Substitutions in a minibinder against an MntA family antitoxin

The target is a type VII toxin-antitoxin system MntA family adenylyltransferase antitoxin from Fusobacteriaceae.

Target sequence: MDEIILKSIIECLKDFECKVIYIFGSYAIGKVNEESDIDIAFLSDKKIEKYDIFIKAQEISSKVNREIDLIDLKDSTTVFQNQVVRNGVVILDKEPIEREKFEIVVLKKYMELNELRKELLDDYSENLEEFIRSRRN

Starting binder sequence: QNAEEAIDKILIVIEVLDYDSGEDGFSTEGFEELFSIGKEIGENIDDDDDEVKSLIEKALSMVESLMEKAQDNDELMELYKILRKLIEKFQKLR

Predicted structure:
Amino acid sequence: MDEIILKSIIECLKDFECKVIYIFGSYAIGKVNEESDIDIAFLSDKKIEKYDIFIKAQEISSKVNREIDLIDLKDSTTVFQNQVVRNGVVILDKEPIEREKFEIVVLKKYMELNELRKELLDDYSENLEEFIRSRRN
Amino acid sequence: QNAEEAIDKILIVIEVLDYDSGEDGFSTEGFEELFSIGKEIGENIDDDDDEVKSLIEKALSMVESLMEKAQDNDELMELYKILRKLIEKFQKLR
């Protein structure tokens, strides 16, 4: 049953040319509710419009008979990316080395937010400009 | 010192707030919406004054709502004040 759902998700997302697909949230951690929503996050080099993501989520939802939340990781915050990377289950991985690099960058950016928080509470205007410049490496 | 740099500052502070709320188990859904609004403002930075003005006013309204929920957390309140100030400065630049 779960295997059929995962295959349906991957097949539906084929035209998004995903490099990586994650399942996250309650479905990924094995919650025992058959009506649980399925939270899906993907990485693709293709620019995908928000409207197309919405329509695709409805298509998947119709096929698997569950509510679908479908997220383009490229357009989400670092905090959200970190949650998906740490707690999600990879169901498609076409680029293992590139995925590992992405996950390392997300962790690095996440750790940098903690330091920036301290600096903003001290002197936000100077420290924010310095932070932006330092990220260009 | 242009409008693009100002929006980058806004987006980074939204992410810092998102980070801070995640530490307390607070929902991140509101910050994803605020972040998306900020990105949309950046994409339309040179365009229609009325549409960008509406997005800015929506962002400020969301920040005010979040500040009401954060009244008892001095550090969180200070971060929201920084974000509001950056948005107000951006509004004056355009």

All structures and outcomes described here are computational predictions, and none was tested in the laboratory.

The first step changed Phe35, in the binder's second helix, to Leu, and was predicted to impair binding severely. Phe35 had rested against Ser76 and Thr77 in a target loop, whereas the variant could not be placed reliably on the target. Leucine is also hydrophobic, but may have lacked the broad, flat face needed to cover this loop. The starting sequence remained the working design.

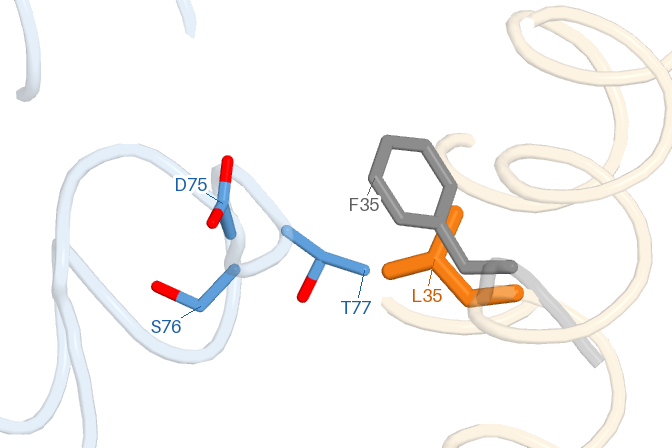
Phe35 to Leu, overlaid on the earlier pose near target Asp75, Ser76 and Thr77, with the old side chain gray, the new one orange and target residues blue. The close-ups each come from a single predicted structure, whose polar contacts are dashed; the text follows the consensus of the predictions, so the two can differ.

Changing Gly22 to Asp, in the binder's first helix, was predicted to improve binding. The glycine had made no consistent contact, while the aspartate lay against target Val79 and formed hydrogen bonds with Gln83 and Tyr110. Binder Glu23 also gained a hydrogen bond to that tyrosine, although binder Glu15 lost its packing against target Thr77. The benefit probably came from putting an acceptor within reach of unused polar groups on the target. Asp22 was carried into the working design.

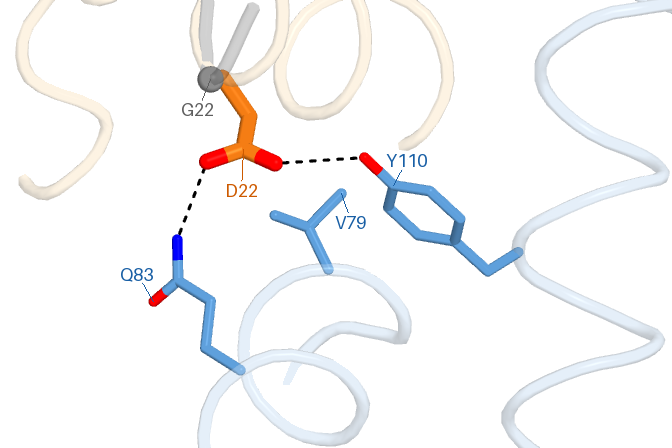
Gly22 to Asp, with target Val79, Gln83 and Tyr110.

Phe35 to Leu was then tried on this new background, and the variant was predicted to bind far worse. The ring's contact with target Ser76 and Thr77 again gave way to an uncertain placement. Evidently Asp22 could not compensate, and the phenylalanine stayed.

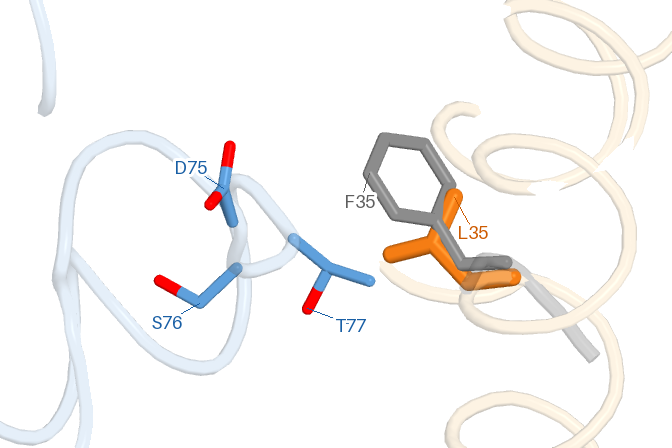
Phe35 to Leu, overlaid on the earlier pose beside target Asp75, Ser76 and Thr77.

Replacing Lys39 with Leu, one turn further along the second helix, was predicted to impair binding greatly. The lysine had formed a salt bridge with target Asp75, and no dependable binding arrangement emerged without it. A short, uncharged side chain was probably a poor partner for this acidic loop residue, so Lys39 was kept.

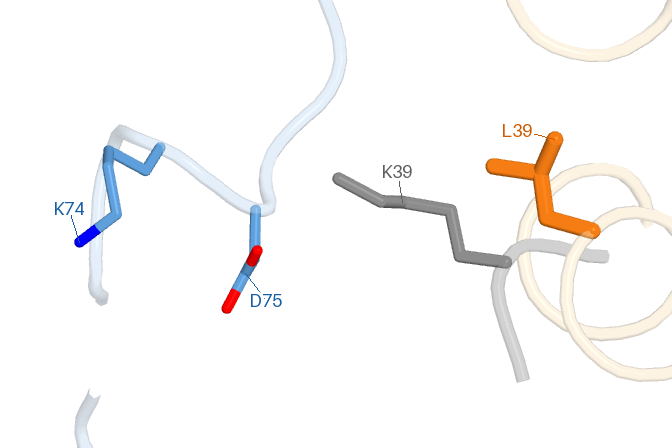
Lys39 to Leu, superimposed on the earlier pose with target Lys74 and Asp75.

With Val16 changed to Leu in the first helix, the binder was predicted to bind much worse. Val16 had nestled against Leu116, Arg117 and Leu120 on a target helix, but the variant's position was unresolved. Leucine is larger by only one carbon, which suggests a snug site with little room for a different shape. The substitution was discarded.

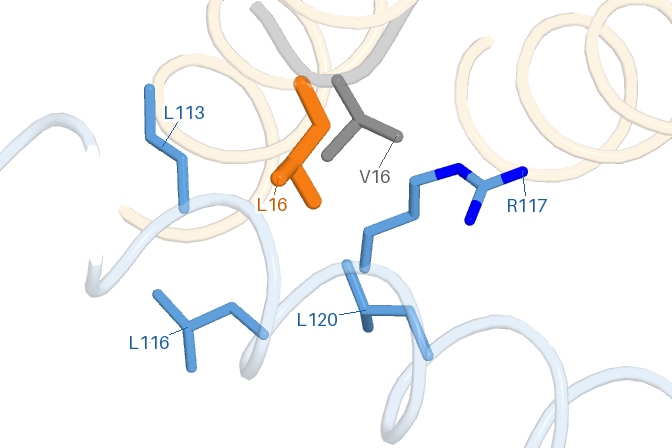
Val16 to Leu, with target Leu113, Leu116, Arg117 and Leu120.

The next step, Glu75 to Trp in the binder's fourth helix, was predicted to impair binding heavily. The glutamate had paired with target Arg117 while touching Leu121, and the tryptophan variant had no trustworthy docked structure. Both the loss of charge and the bulk of the rings could have been responsible. Glu75 remained.

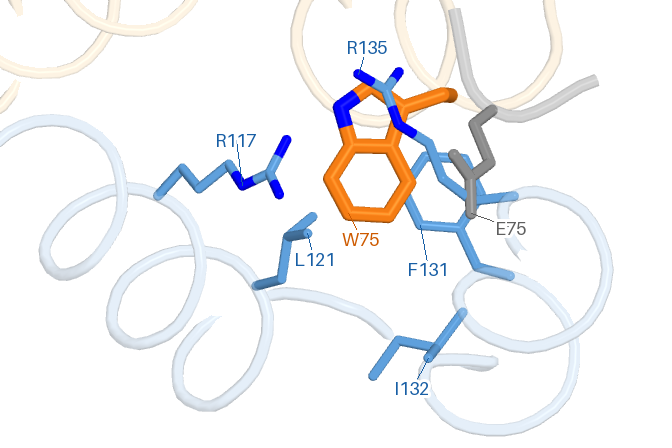
Glu75 to Trp, with target Arg117, Leu121, Phe131, Ile132 and Arg135.

Tyr19 to Phe, in the first helix, was predicted to impair binding. The phenylalanine preserved the tyrosine's contacts with target Tyr110, Leu113 and Asn114, but lost the hydrogen bond to Asn114. Since these side chains differ only by a hydroxyl group, the comparison suggested that this bond contributed beyond the packing of the ring. The working design kept Tyr19.

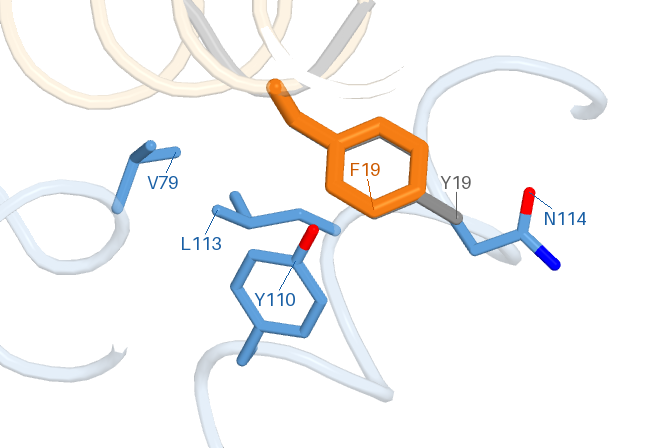
Tyr19 to Phe, with target Val79, Tyr110, Leu113 and Asn114.

Substituting Pro for Glu15 in the same helix gave a variant predicted to bind far worse. Glu15 had made hydrogen bonds to both the backbone and the side chain of target Thr78, and had touched Leu113. The variant could not be docked with any certainty. Proline cannot make those bonds and also tends to disrupt helices, so this step alone could not separate the two effects. It was not retained.

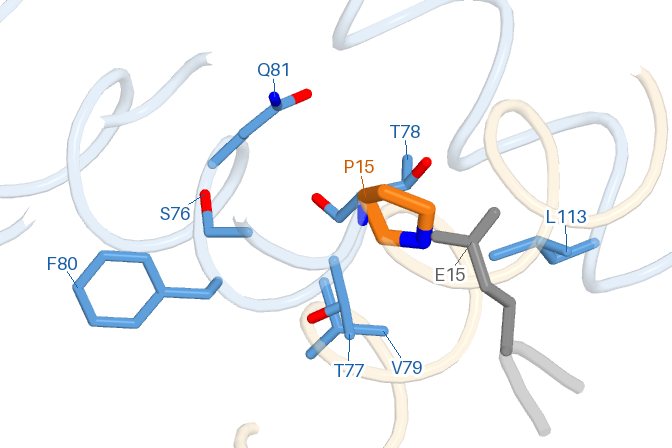
Glu15 to Pro, overlaid on the earlier pose with target Ser76, Thr77, Thr78, Val79, Phe80, Gln81 and Leu113.

Glu32 to Phe, in the second helix, was predicted to impair binding sharply. The glutamate had hydrogen-bonded to the backbone and side chain of target Thr77 while lying against that residue and Phe80. Although an aromatic ring might seem a natural neighbor for Phe80, the variant's placement was unreliable. The polar bonds probably mattered more than added hydrophobic surface, and Glu32 stayed.

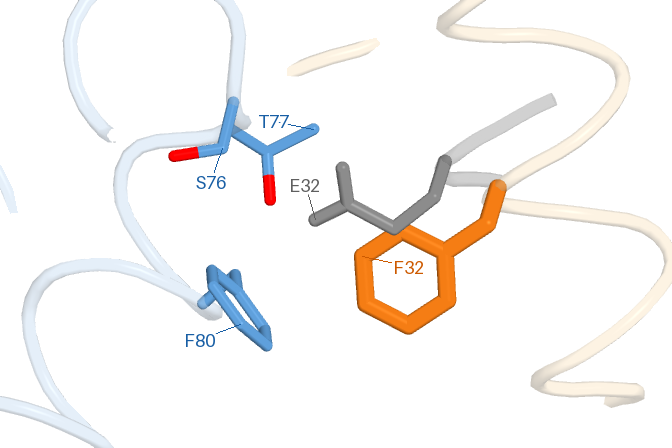
Glu32 to Phe, superimposed on the earlier pose near target Ser76, Thr77 and Phe80.

Changing Glu23 to Asn, in the first helix, was predicted to leave binding essentially unchanged. The hydrogen bond to target Tyr110 dwindled to a glancing contact, and binder Ile12 lost touch with target Ile132. Neither loss appeared costly, a reminder that modelled contacts differ in importance. With no clear gain, the working design kept Glu23.

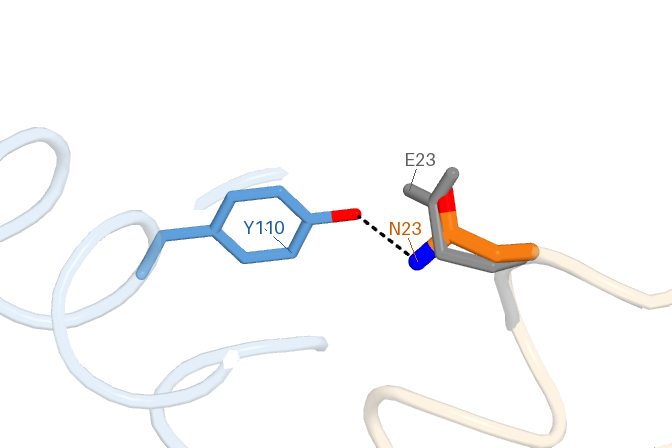
Glu23 to Asn, with target Tyr110.

When Leu86 in the binder's fourth helix became Met, the design was predicted to bind worse. The leucine had only grazed target Tyr124 and Leu128. Methionine made fuller contact with Tyr124, but binder Leu79 came away from target Leu120. The new contact may have been gained at the expense of a more useful one, and the substitution was dropped.

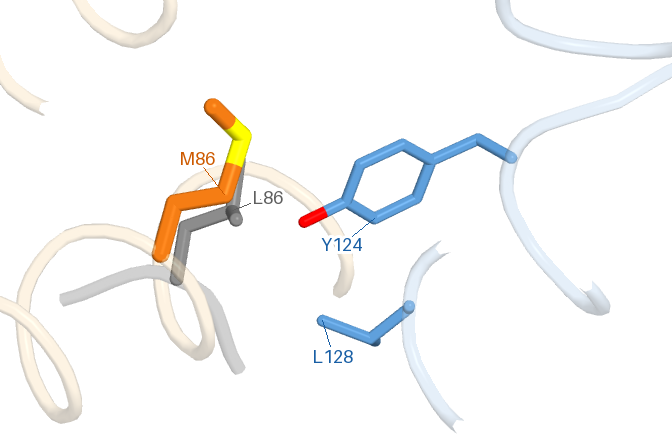
Leu86 to Met, with target Tyr124 and Leu128.

Binder Leu79 to Ile, also in the fourth helix, was predicted to impair binding severely. The leucine had sat against target Leu120 and Leu121, while the variant found no well-defined position. Isoleucine has the same volume but branches closer to the backbone, so shape appeared to matter as well as hydrophobicity. Leu79 was retained.

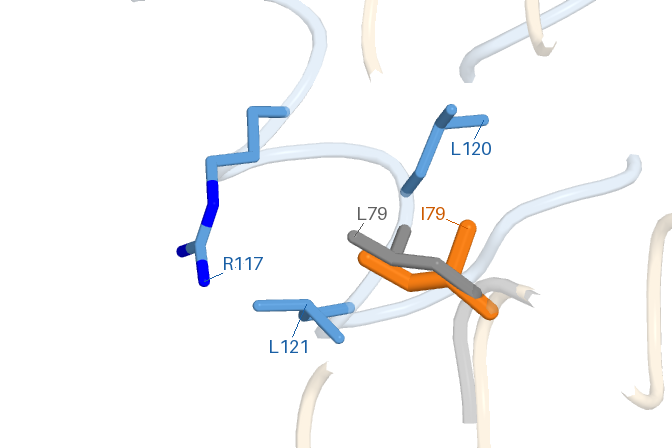
Leu79 to Ile, overlaid on the earlier pose with target Arg117, Leu120 and Leu121.

Glu15 to Val was predicted to make the design bind much worse. Valine could not supply the glutamate's hydrogen bonds to target Thr78, and the modelled complex was too uncertain to show whether it reached Leu113. Because valine disturbs a helix less than proline does, their shared result pointed to the lost bonds as a likely cause. The working design was unchanged.

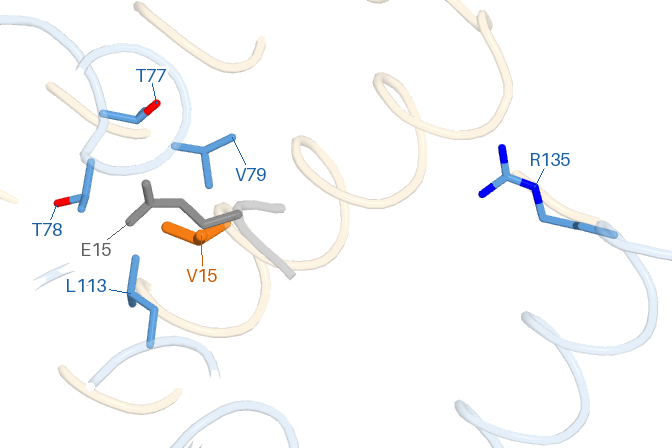
Glu15 to Val, with target Thr77, Thr78, Val79, Leu113 and Arg135.

Exchanging binder Leu79 for Trp was predicted to impair binding greatly. In place of the fit against target Leu120 and Leu121, there was no credible bound arrangement. Taken with the isoleucine result, this suggested a site closely matched to leucine, where neither different branching nor extra bulk fitted. Leucine again stayed.

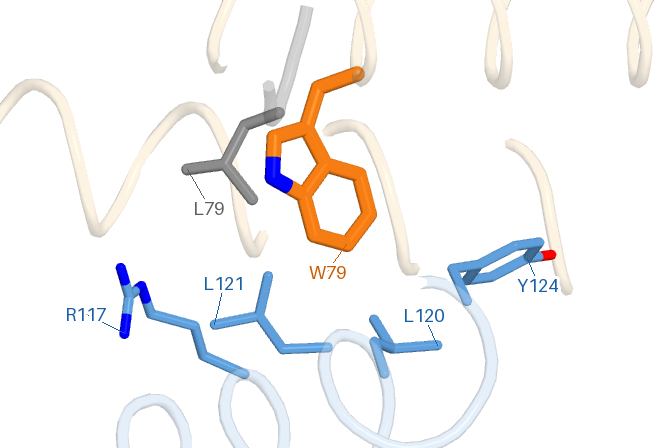
Leu79 to Trp, with target Arg117, Leu120, Leu121 and Tyr124.

Asp18 to Ala, in the first helix, was predicted to improve binding greatly. Alanine gave up the hydrogen bond to target Thr77 but kept the contact with Val79. Meanwhile, binder Glu15 regained its packing against Thr77, and binder Asp22 formed a salt bridge with target Arg86. Asp18 had sat between these acidic residues on successive helical turns, so removing its charge may have let both settle more favorably. Alanine also suits a helix and a nonpolar neighbor such as valine. Ala18 joined Asp22 in the working design.

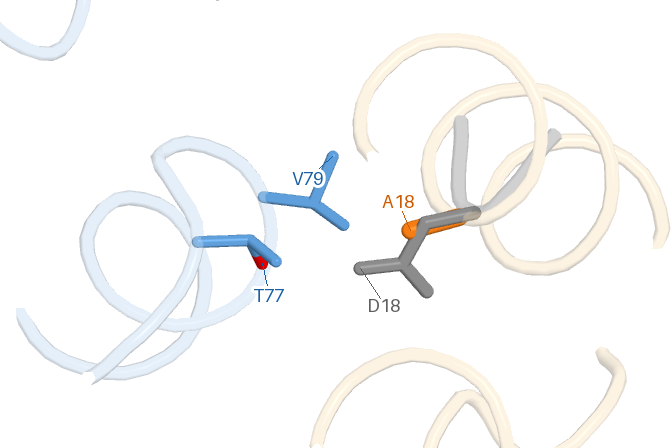
Asp18 to Ala, with target Thr77 and Val79.

On that background, Tyr19 to Ile was predicted to impair binding. Isoleucine still touched target Tyr110, Leu113 and Asn114 and added Val79, but like phenylalanine it could not hydrogen-bond to Asn114. Elsewhere, binder Val16 lost contact with target Leu120, binder Glu75 lost its salt bridge to Arg117, and binder Glu78 parted from Leu121. The tyrosine may therefore have helped to seat the wider interface, and it was kept.

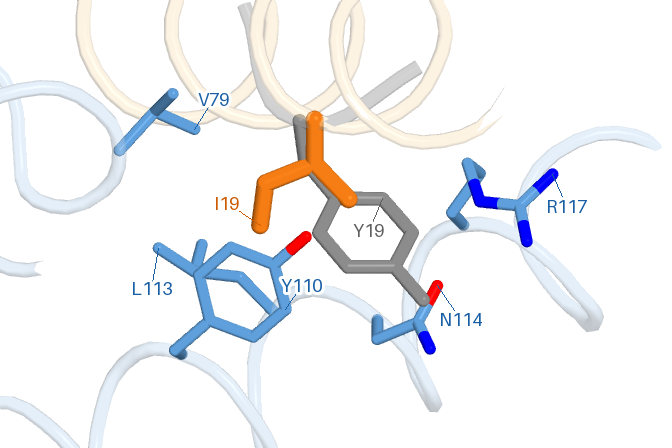
Tyr19 to Ile, with target Val79, Tyr110, Leu113, Asn114 and Arg117.

The best design overall carried Gly22 to Asp and Asp18 to Ala, and was predicted to bind far better than the starting binder, with a confidently modelled interface.

Final binder sequence: QNAEEAIDKILIVIEVLAYDSDEDGFSTEGFEELFSIGKEIGENIDDDDDEVKSLIEKALSMVESLMEKAQDNDELMELYKILRKLIEKFQKLR

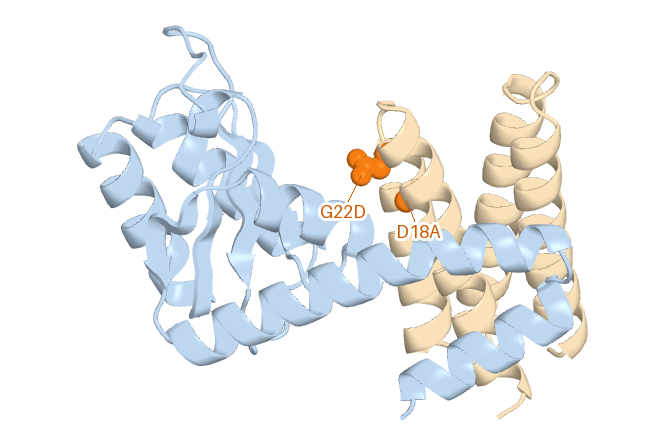
The whole final complex, with the target pale blue, the binder pale orange and the side chains that differ from the start as orange spheres.

For this target, the predictions favored acidic side chains at binder positions 15 and 32, bonding to target Thr78 and Thr77, and at position 22, reaching Gln83, Arg86 and Tyr110. Between positions 15 and 22, a small, neutral Ala18 was preferred to another acid. Binder Phe35 and Lys39 were favored beside the target loop from Lys74 to Thr77, although in the final model the lysine bonded to the backbone of Lys74 instead of pairing with Asp75.

Along the target surface from Tyr110 to Leu128, the predictions favored binder Tyr19 with its hydroxyl, Glu75 opposite target Arg117, and closely fitting hydrophobic residues at Val16, Leu79 and Leu86. Binder Lys9, Ile12, Val13, Asp20 and Ile82 also lined the interface but were never varied, while position 23 tolerated asparagine. The changes to avoid, on these predictions, were replacing the polar anchors at positions 15, 32, 39 and 75 with nonpolar residues, and altering the size or branching of hydrophobic side chains that already fitted.